# Changing a nanobody against an arthropod MADF domain

The surface covered by the nanobody was largely helical, mixing nonpolar side chains with lysine and arginine, and was bordered by a short strand. It belonged to the target, a MADF domain-containing protein from an arthropod. All structures and effects described here are a structural model's predictions, plausible but untested by experiment.

Target sequence: MDSWSEEKILCLINVYKIKTLLWDPKNENHFKKNLKEDAWREIADEMESTAEQCRKKIISLLASFRREKNKTKQGTSTGKGRDEVYCSLPMKRLGF

Starting nanobody sequence: DVQLVESGGGLVQAGGSLGLSCAASGTIFGPFLVGWYRQAPGKQREMVATSLSERITGYADSAKGRFTISRDNAKNTVYLQMNSLKPEDTAVYYCNYVEPGDGPGLADYWGQGTQVTVSS

The predicted pose of the binder on its target:
């Protein structure tokens, strides 16, 4: 299940963002099911997870961000011990 | 509409430093994903630095230890401090803001880019 560290979450959302065919109807491949399945497989491989778990996590993250946006007046992080998180994006495989 | 304007690019000698900034107009809602990307001639655009909220940052191997991303949400501005510059850092640098769209969608915004040239 779900040991989504902050590092993994950062990597996931960055990989998802780059694969615009998964979410942008203006992408010429957005309606090509096989290409979208390939893209989810690539994300899953990078996250060492499954496509279904990655998809569910993305939806959950976006919902959480929308809730933060709706609160708007609360722009404060409480953490001082900020951790440096490393994300090695497979840019050559993402190719976009 | 959200618009992003990069500044701070230019010509610098190897070993030097540059600070890039990206001012956003319109709305940036909360601690969403921001990043700096670069594209050298004939190469694919690549991520250099990324930030999810002010607490979580990530860097490409090529930038780690030399570049620092930071953000000032009150000013709708994101920064990239680049130290120990090398000729291979020569590229057009783009800032990027991402916020949630409908359902699984994202709203993805890019600046026009600022040229960084590092001479030997």
């Amino acid at each position: 299940m779900d040991s989504w560290s902050e590092e993994k979450i950062l990597c996931l959302i960055n990989v998802y963002k780059i694969k615009t065919l998964l979410w942008d109807p203006k992408n010429e491949n957005h309606f090509k099911k096989n290409l979208k399945e390939d893209a989810w497989r690539e994300i899953a491989d990078e996250m060492e997870s499954t496509a279904e778990q990655c998809r569910k996590k993305i939806i959950s993250l976006l919902a959480s961000f929308r809730r933060e946006k709706n609160k708007t007046k609360q722009g404060t992080s409480t953490g001082k011990g900020r951790d440096e998180v490393y994300c090695s994006l497979p840019m050559k495989r993402l190719g976009f | 509409d959200v618009q992003l304007v990069e500044s701070g690019g230019g010509l610098v000698q190897a070993g030097g430093s540059l600070g890039l900034s990206c001012a956003a107009s319109g709305t940036i809602f909360g601690p969403f994903l921001v990043g700096w990307y670069r594209q050298a001639p004939g190469k694919q655009r690549e991520m250099v630095a990324t930030s999810l909220s002010e607490r979580i940052t990530g860097y490409a191997d090529s930038a780690k230890g030399r570049f620092t991303i930071s953000r000032d949400n009150a000013k709708n501005t994101v920064y990239l401090q680049m130290n120990s510059l090398k000729p291979e850092d020569t590229a057009v640098y783009y800032c990027n803001y991402v916020e949630p769209g409908d359902g699984p969608g994202l709203a993805d915004y890019w600046g026009q880019g600022t040229q960084v040239t590092v001479s030997s």

Residues are numbered sequentially along each chain, not by an antibody convention. Every change was made in the binder, and each candidate was built from and compared with the incumbent, the best design up to that point.

(1) Consider G103→L in CDR3, which was predicted to leave binding about the same. The glycine backbone had formed a hydrogen bond with target R66, whereas leucine rested against target L62. Binder R55 also lost contact with target S77. The new nonpolar contact may have offset these losses. The starting design remained the incumbent.

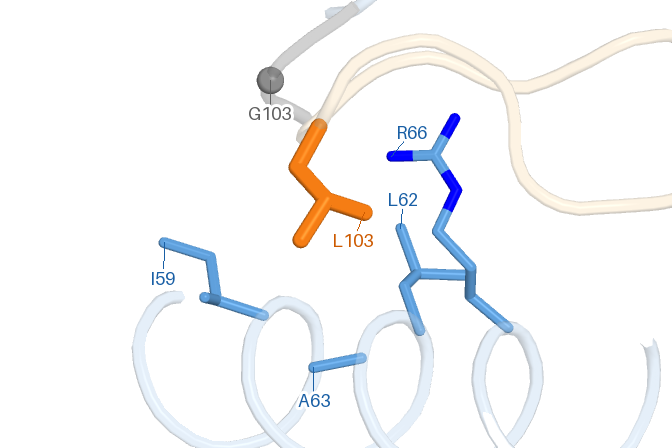
G103→L with target I59, L62, A63 and R66; in the close-ups, the old side chain is gray, the new one orange and target residues blue. These views use one predicted model apiece and draw its polar contacts as dashes; the text follows the consensus of the predictions, so the two can differ.

(2) Carrying V98→D in CDR3, the binder formed a modelled interaction far weaker than the incumbent's. Valine had lain against target K17, but with aspartate the model could not place the binder reliably. Although an acid might seem a natural partner for lysine, this position probably needed nonpolar contact with the lysine's hydrocarbon stem. Valine was retained.

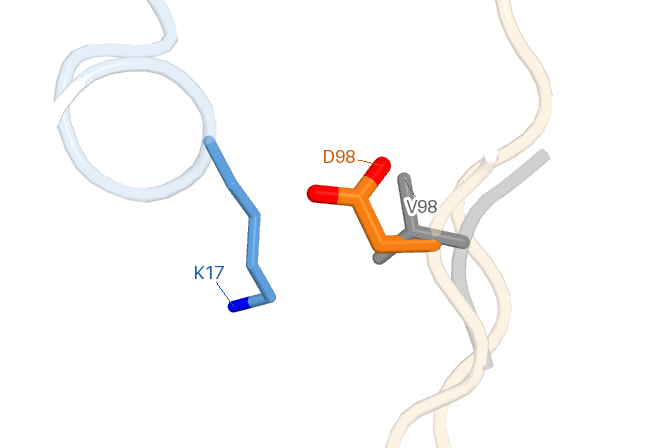
V98→D beside target K17, with the variant laid onto the earlier design's pose.

(3) With G101→E installed in CDR3, the candidate proved a superior binder in the prediction. Glutamate kept the backbone hydrogen bond to target R66 and added no contact of its own. Nearby, binder F32 left target K69 for I13 and L62, while binder P31 met K69 and binder R55 left target S77. Replacing a flexible glycine may have settled the loops so that F32 found more hydrophobic partners. This candidate became the incumbent.

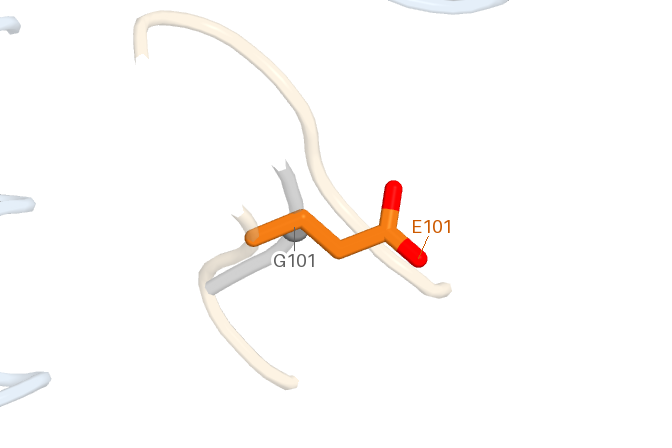
G101→E, with no target residue near enough to be drawn.

(4) Consider S53→L/G103→N, in CDR2 and CDR3, which worsened predicted binding. Serine had touched target F65 and glycine had bonded to target R66, but neither replacement held a steady contact. Binder L52 also lost F65, and binder P31 lost target E68 and K69. The cost could not be assigned to either change alone, and both were dropped.

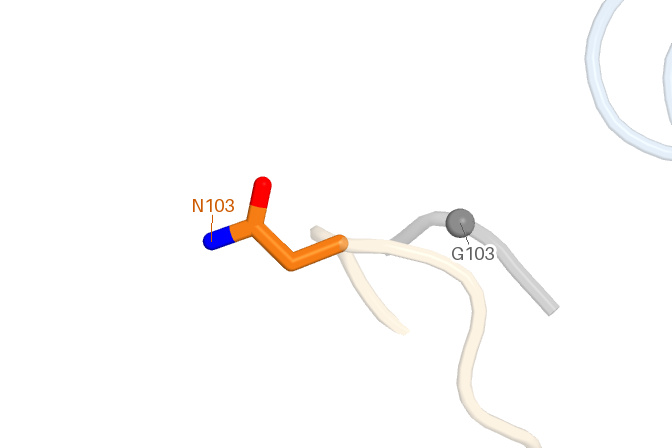
G103→N, with the old binder laid onto the new pose and no target residue within drawing range.

(5) Carrying V98→Q, the binder was expected to hold the target far more weakly than the incumbent did. Valine's contact with target K17 again gave way to an uncertain placement of the binder. Glutamine is neutral, so charge alone was unlikely to explain both results at this position. A compact, nonpolar side chain seemed the better fit, and valine stayed.

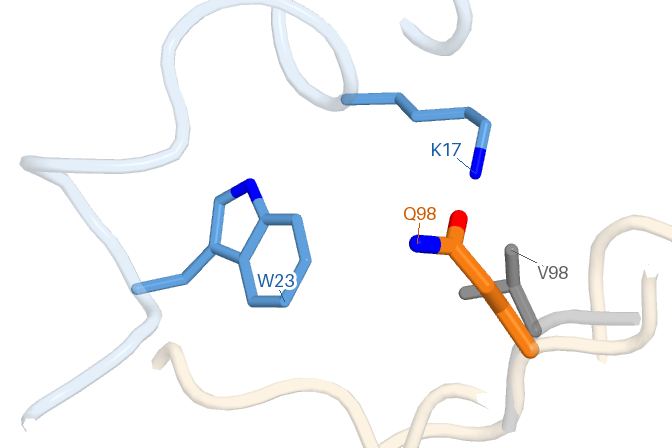
V98→Q with target K17 and W23.

(6) With G103→E installed, the candidate was computed to be an inferior binder. The backbone hydrogen bond to target R66 disappeared, and glutamate made no lasting contact, despite a charge complementary to arginine. The neighboring binder P104 lost its backbone bond to target Y16 as well, suggesting a disturbed loop. The change was not kept.

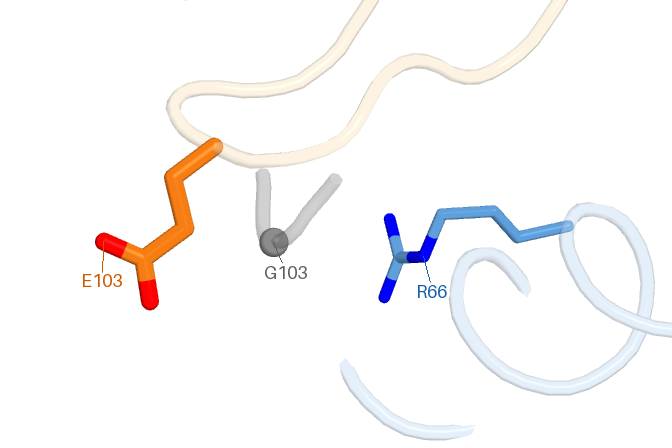
G103→E with target R66.

(7) Consider G58→F in CDR2, which greatly worsened predicted binding. In the incumbent, glycine only grazed target L10, V85 and C87, while phenylalanine pressed against L10. That added contact did not explain the outcome. Possibly the ring was too bulky for a site where CDR2 ran close to the target's strand. Glycine was retained.

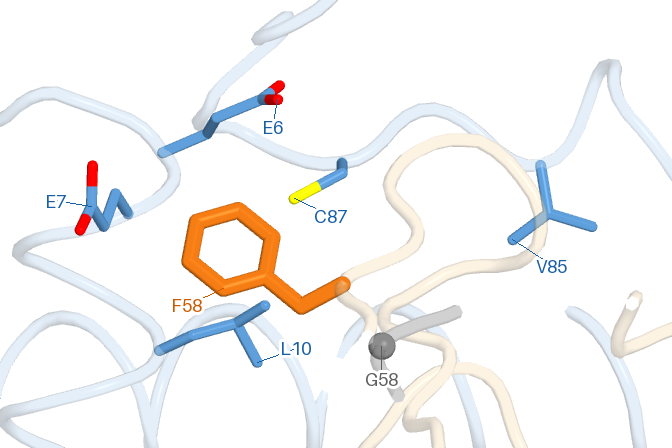
G58→F among target E6, E7, L10, V85 and C87.

(8) Carrying E99→R/P100→N in CDR3, the binder formed a far weaker computed interaction than the incumbent. Glutamate had made a salt bridge with target K69, and proline had lain against target L62 and R66. The candidate had no dependable pose. Placing a positive charge near lysine and removing a rigid, nonpolar ring could each have hurt, but their effects were not separated. Neither change was kept.

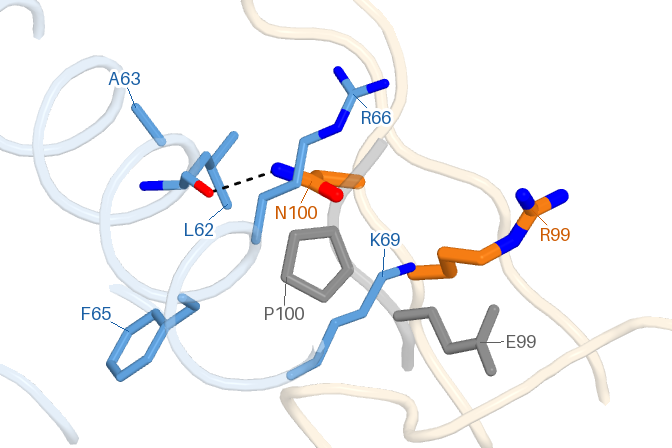
E99→R/P100→N with target L62, A63, F65, R66 and K69.

(9) With G103→Q installed, the candidate was an inferior binder in the model. Glutamine merely brushed target R66, to which glycine had been hydrogen bonded. A new backbone bond from binder P100 to target K69 apparently did not make up the difference. Unlike leucine, this polar replacement found no nonpolar contact in exchange. The incumbent stood.

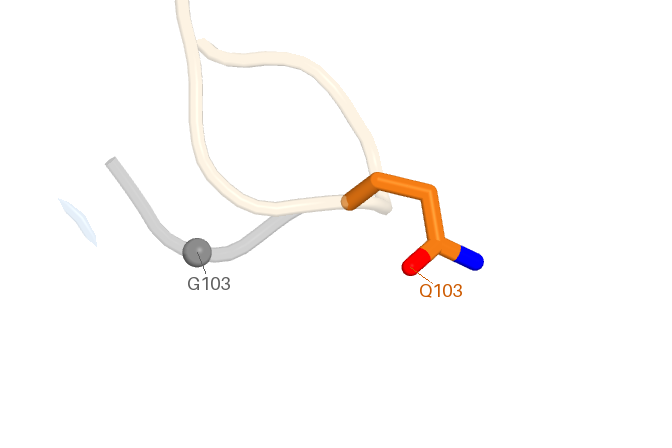
G103→Q, with the old binder laid onto the new pose and no target residue close enough to show.

(10) Consider R55→N in CDR2, which lowered the expected affinity. In the incumbent, arginine formed a salt bridge with target E6. Asparagine instead touched target G81 and made a backbone-to-backbone hydrogen bond with target D83. The charge pair was probably worth more than these loop contacts, and arginine stayed.

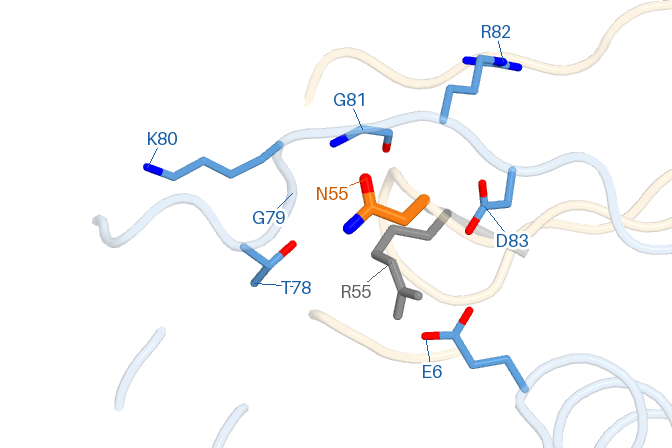
R55→N with target E6 and the stretch from T78 to D83.

(11) Carrying Y59→G in CDR2, the binder formed a predicted interaction that roughly matched the incumbent's. Tyrosine had only skimmed target E84, Y86, C87 and L89, whereas the glycine backbone hydrogen bonded to the last three. Binder R55 gained contact with target D83, and binder P31 lost target K69. The extra bonds may have been offset by glycine's greater flexibility. The change was not carried forward.

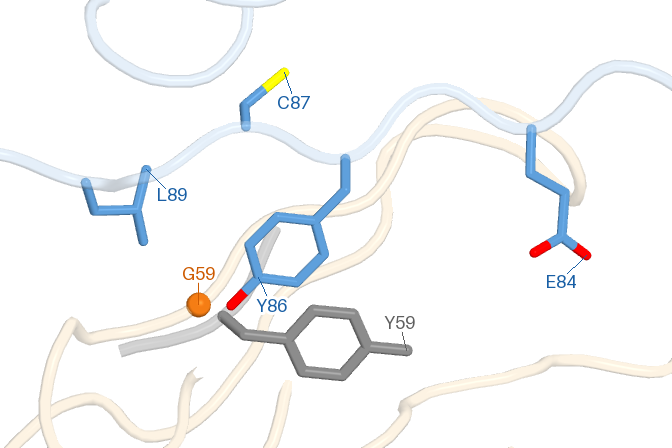
Y59→G with target E84, Y86, C87 and L89.

(12) With E101→K/G105→L installed in CDR3, the candidate proved a superior binder in the model. Position 101 kept its backbone bond to target R66 despite the reversed charge. G105 had made only slight contact with target W23 and L62, while leucine settled against W23 and P25. Binder T57 gained target R82, and binder L106 lost target K17. Covering the tryptophan and proline rings was a plausible source of the gain, but neither change was tested alone. Both entered the new incumbent.

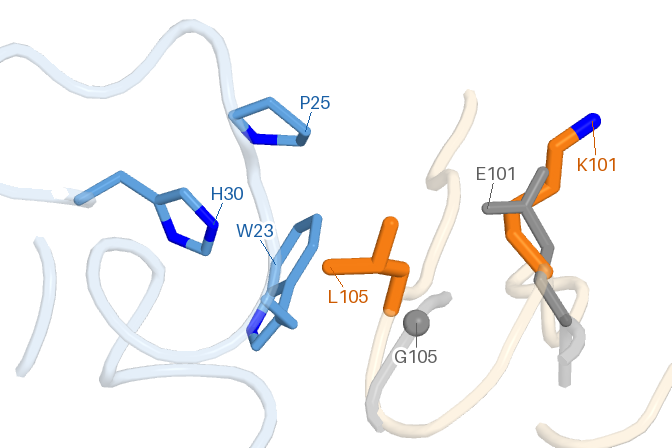
E101→K/G105→L with target W23, P25 and H30.

(13) Consider L33→I in CDR1, which weakened predicted binding. Leucine had lightly touched target L10, I13, N14 and K17, and isoleucine sat more firmly on I13. Binder T50 gained target L10, but binder T57 lost target R82 and binder P100 lost target L62. Branching nearer the backbone may have nudged the neighboring loops, although the contacts gave no clear cause. Leucine was retained.

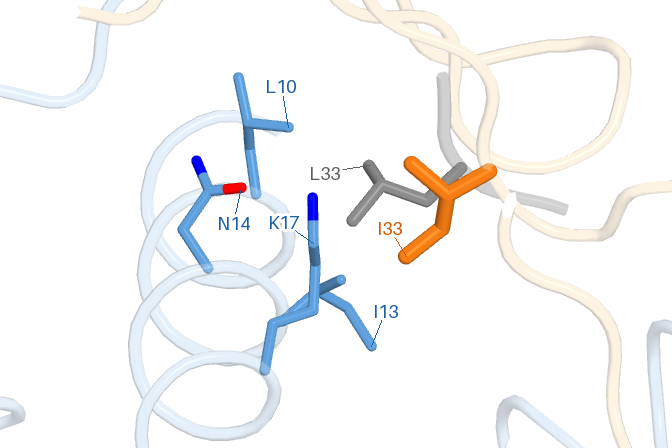
L33→I with target L10, I13, N14 and K17.

(14) Carrying G103→D, the binder formed a modelled interaction far weaker than the incumbent's. The backbone bond to target R66 was lost, aspartate found no steady partner, and the pose shifted. Binder D102 formed a salt bridge with R66 and binder L105 reached target L62. However, binder F32 left target I13 and L62 for K69, and binder L52 also lost I13. The new charge pair apparently could not repay the lost hydrophobic contacts, and glycine stayed.

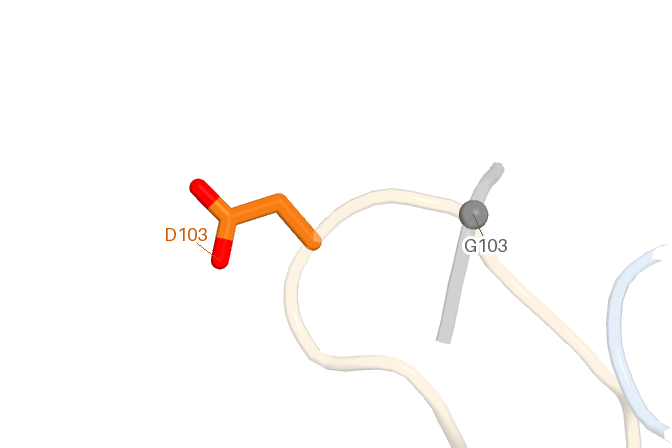
G103→D, with the old binder laid onto the new pose and no target residue near enough to appear.

(15) With P104→L installed in CDR3, the candidate was predicted to be a superior binder. Leucine preserved proline's backbone hydrogen bond to target Y16 and its contact with target I59, and also reached target I58. Binder L33 gained target N14 and binder T50 gained target L10, while binder T57 lost target R82. The longer side chain probably covered this hydrophobic patch more fully. This candidate became the incumbent.

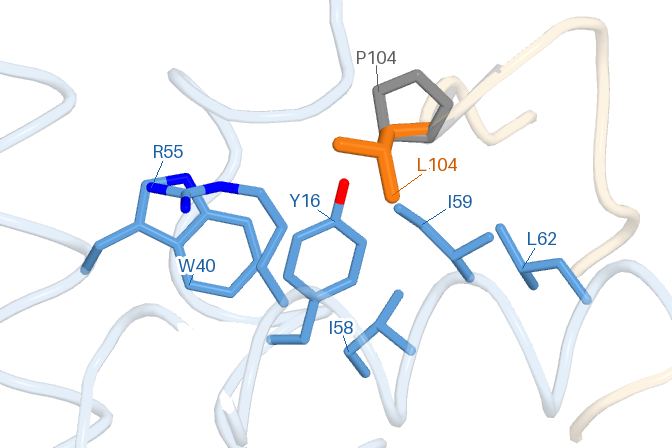
P104→L with target Y16, W40, R55, I58, I59 and L62.

(16) Consider T57→K in CDR2, which left predicted binding essentially unchanged. Lysine kept threonine's backbone hydrogen bonds with target V85 and C87, and lay against target E84 in a new salt bridge. Binder M47 gained contact with target L89, and binder T50 with target N14. The salt bridge may have added little because water competes well for exposed charges. The change was not adopted.

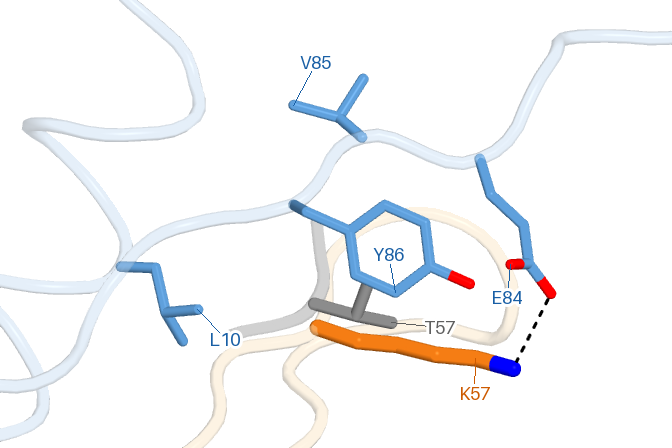
T57→K with target L10, E84, V85 and Y86.

The best design was candidate 15, which differed from the start by G101→K/P104→L/G105→L. It was predicted to bind far better than the starting nanobody, with moderate confidence in the modelled interface.

Final sequence: DVQLVESGGGLVQAGGSLGLSCAASGTIFGPFLVGWYRQAPGKQREMVATSLSERITGYADSAKGRFTISRDNAKNTVYLQMNSLKPEDTAVYYCNYVEPKDGLLLADYWGQGTQVTVSS

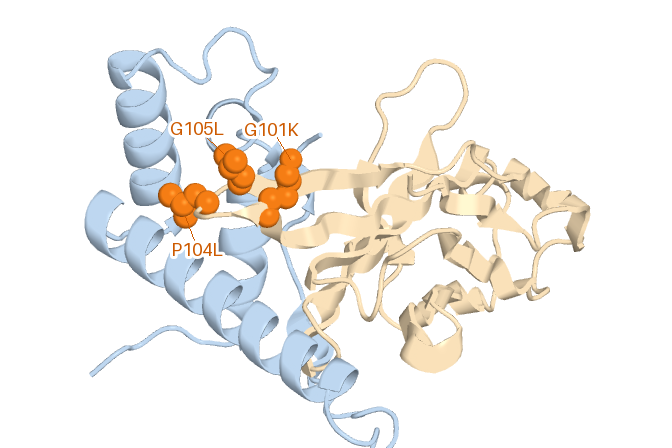
The final complex, with the target pale blue, the binder pale orange and the side chains that differ from the start as orange spheres.

For this target, the predictions favored a hydrophobic CDR3. Leucines at binder positions 104 to 106 covered target Y16, W23, P25, I58, I59 and L62, while binder F32 and P100 shared target L62 and F65. Target K17 was best met by nonpolar V98 and L33, with binder N96 and D108 supplying a hydrogen bond and a salt bridge. The favored design also paired binder R55 with target E6, and binder E99 with target K69.

Backbone bonds held binder positions 101 and 103 to target R66, and position 57 to the target's strand. Positions 101 and 57 accepted quite different side chains, whereas 103 did best with glycine or, in an early design, leucine. The predictions argued against polar or acidic side chains at 98 and 103, a bulky ring at 58, isoleucine at 33, asparagine at 55, and the joint replacement of E99 and P100 by arginine and asparagine.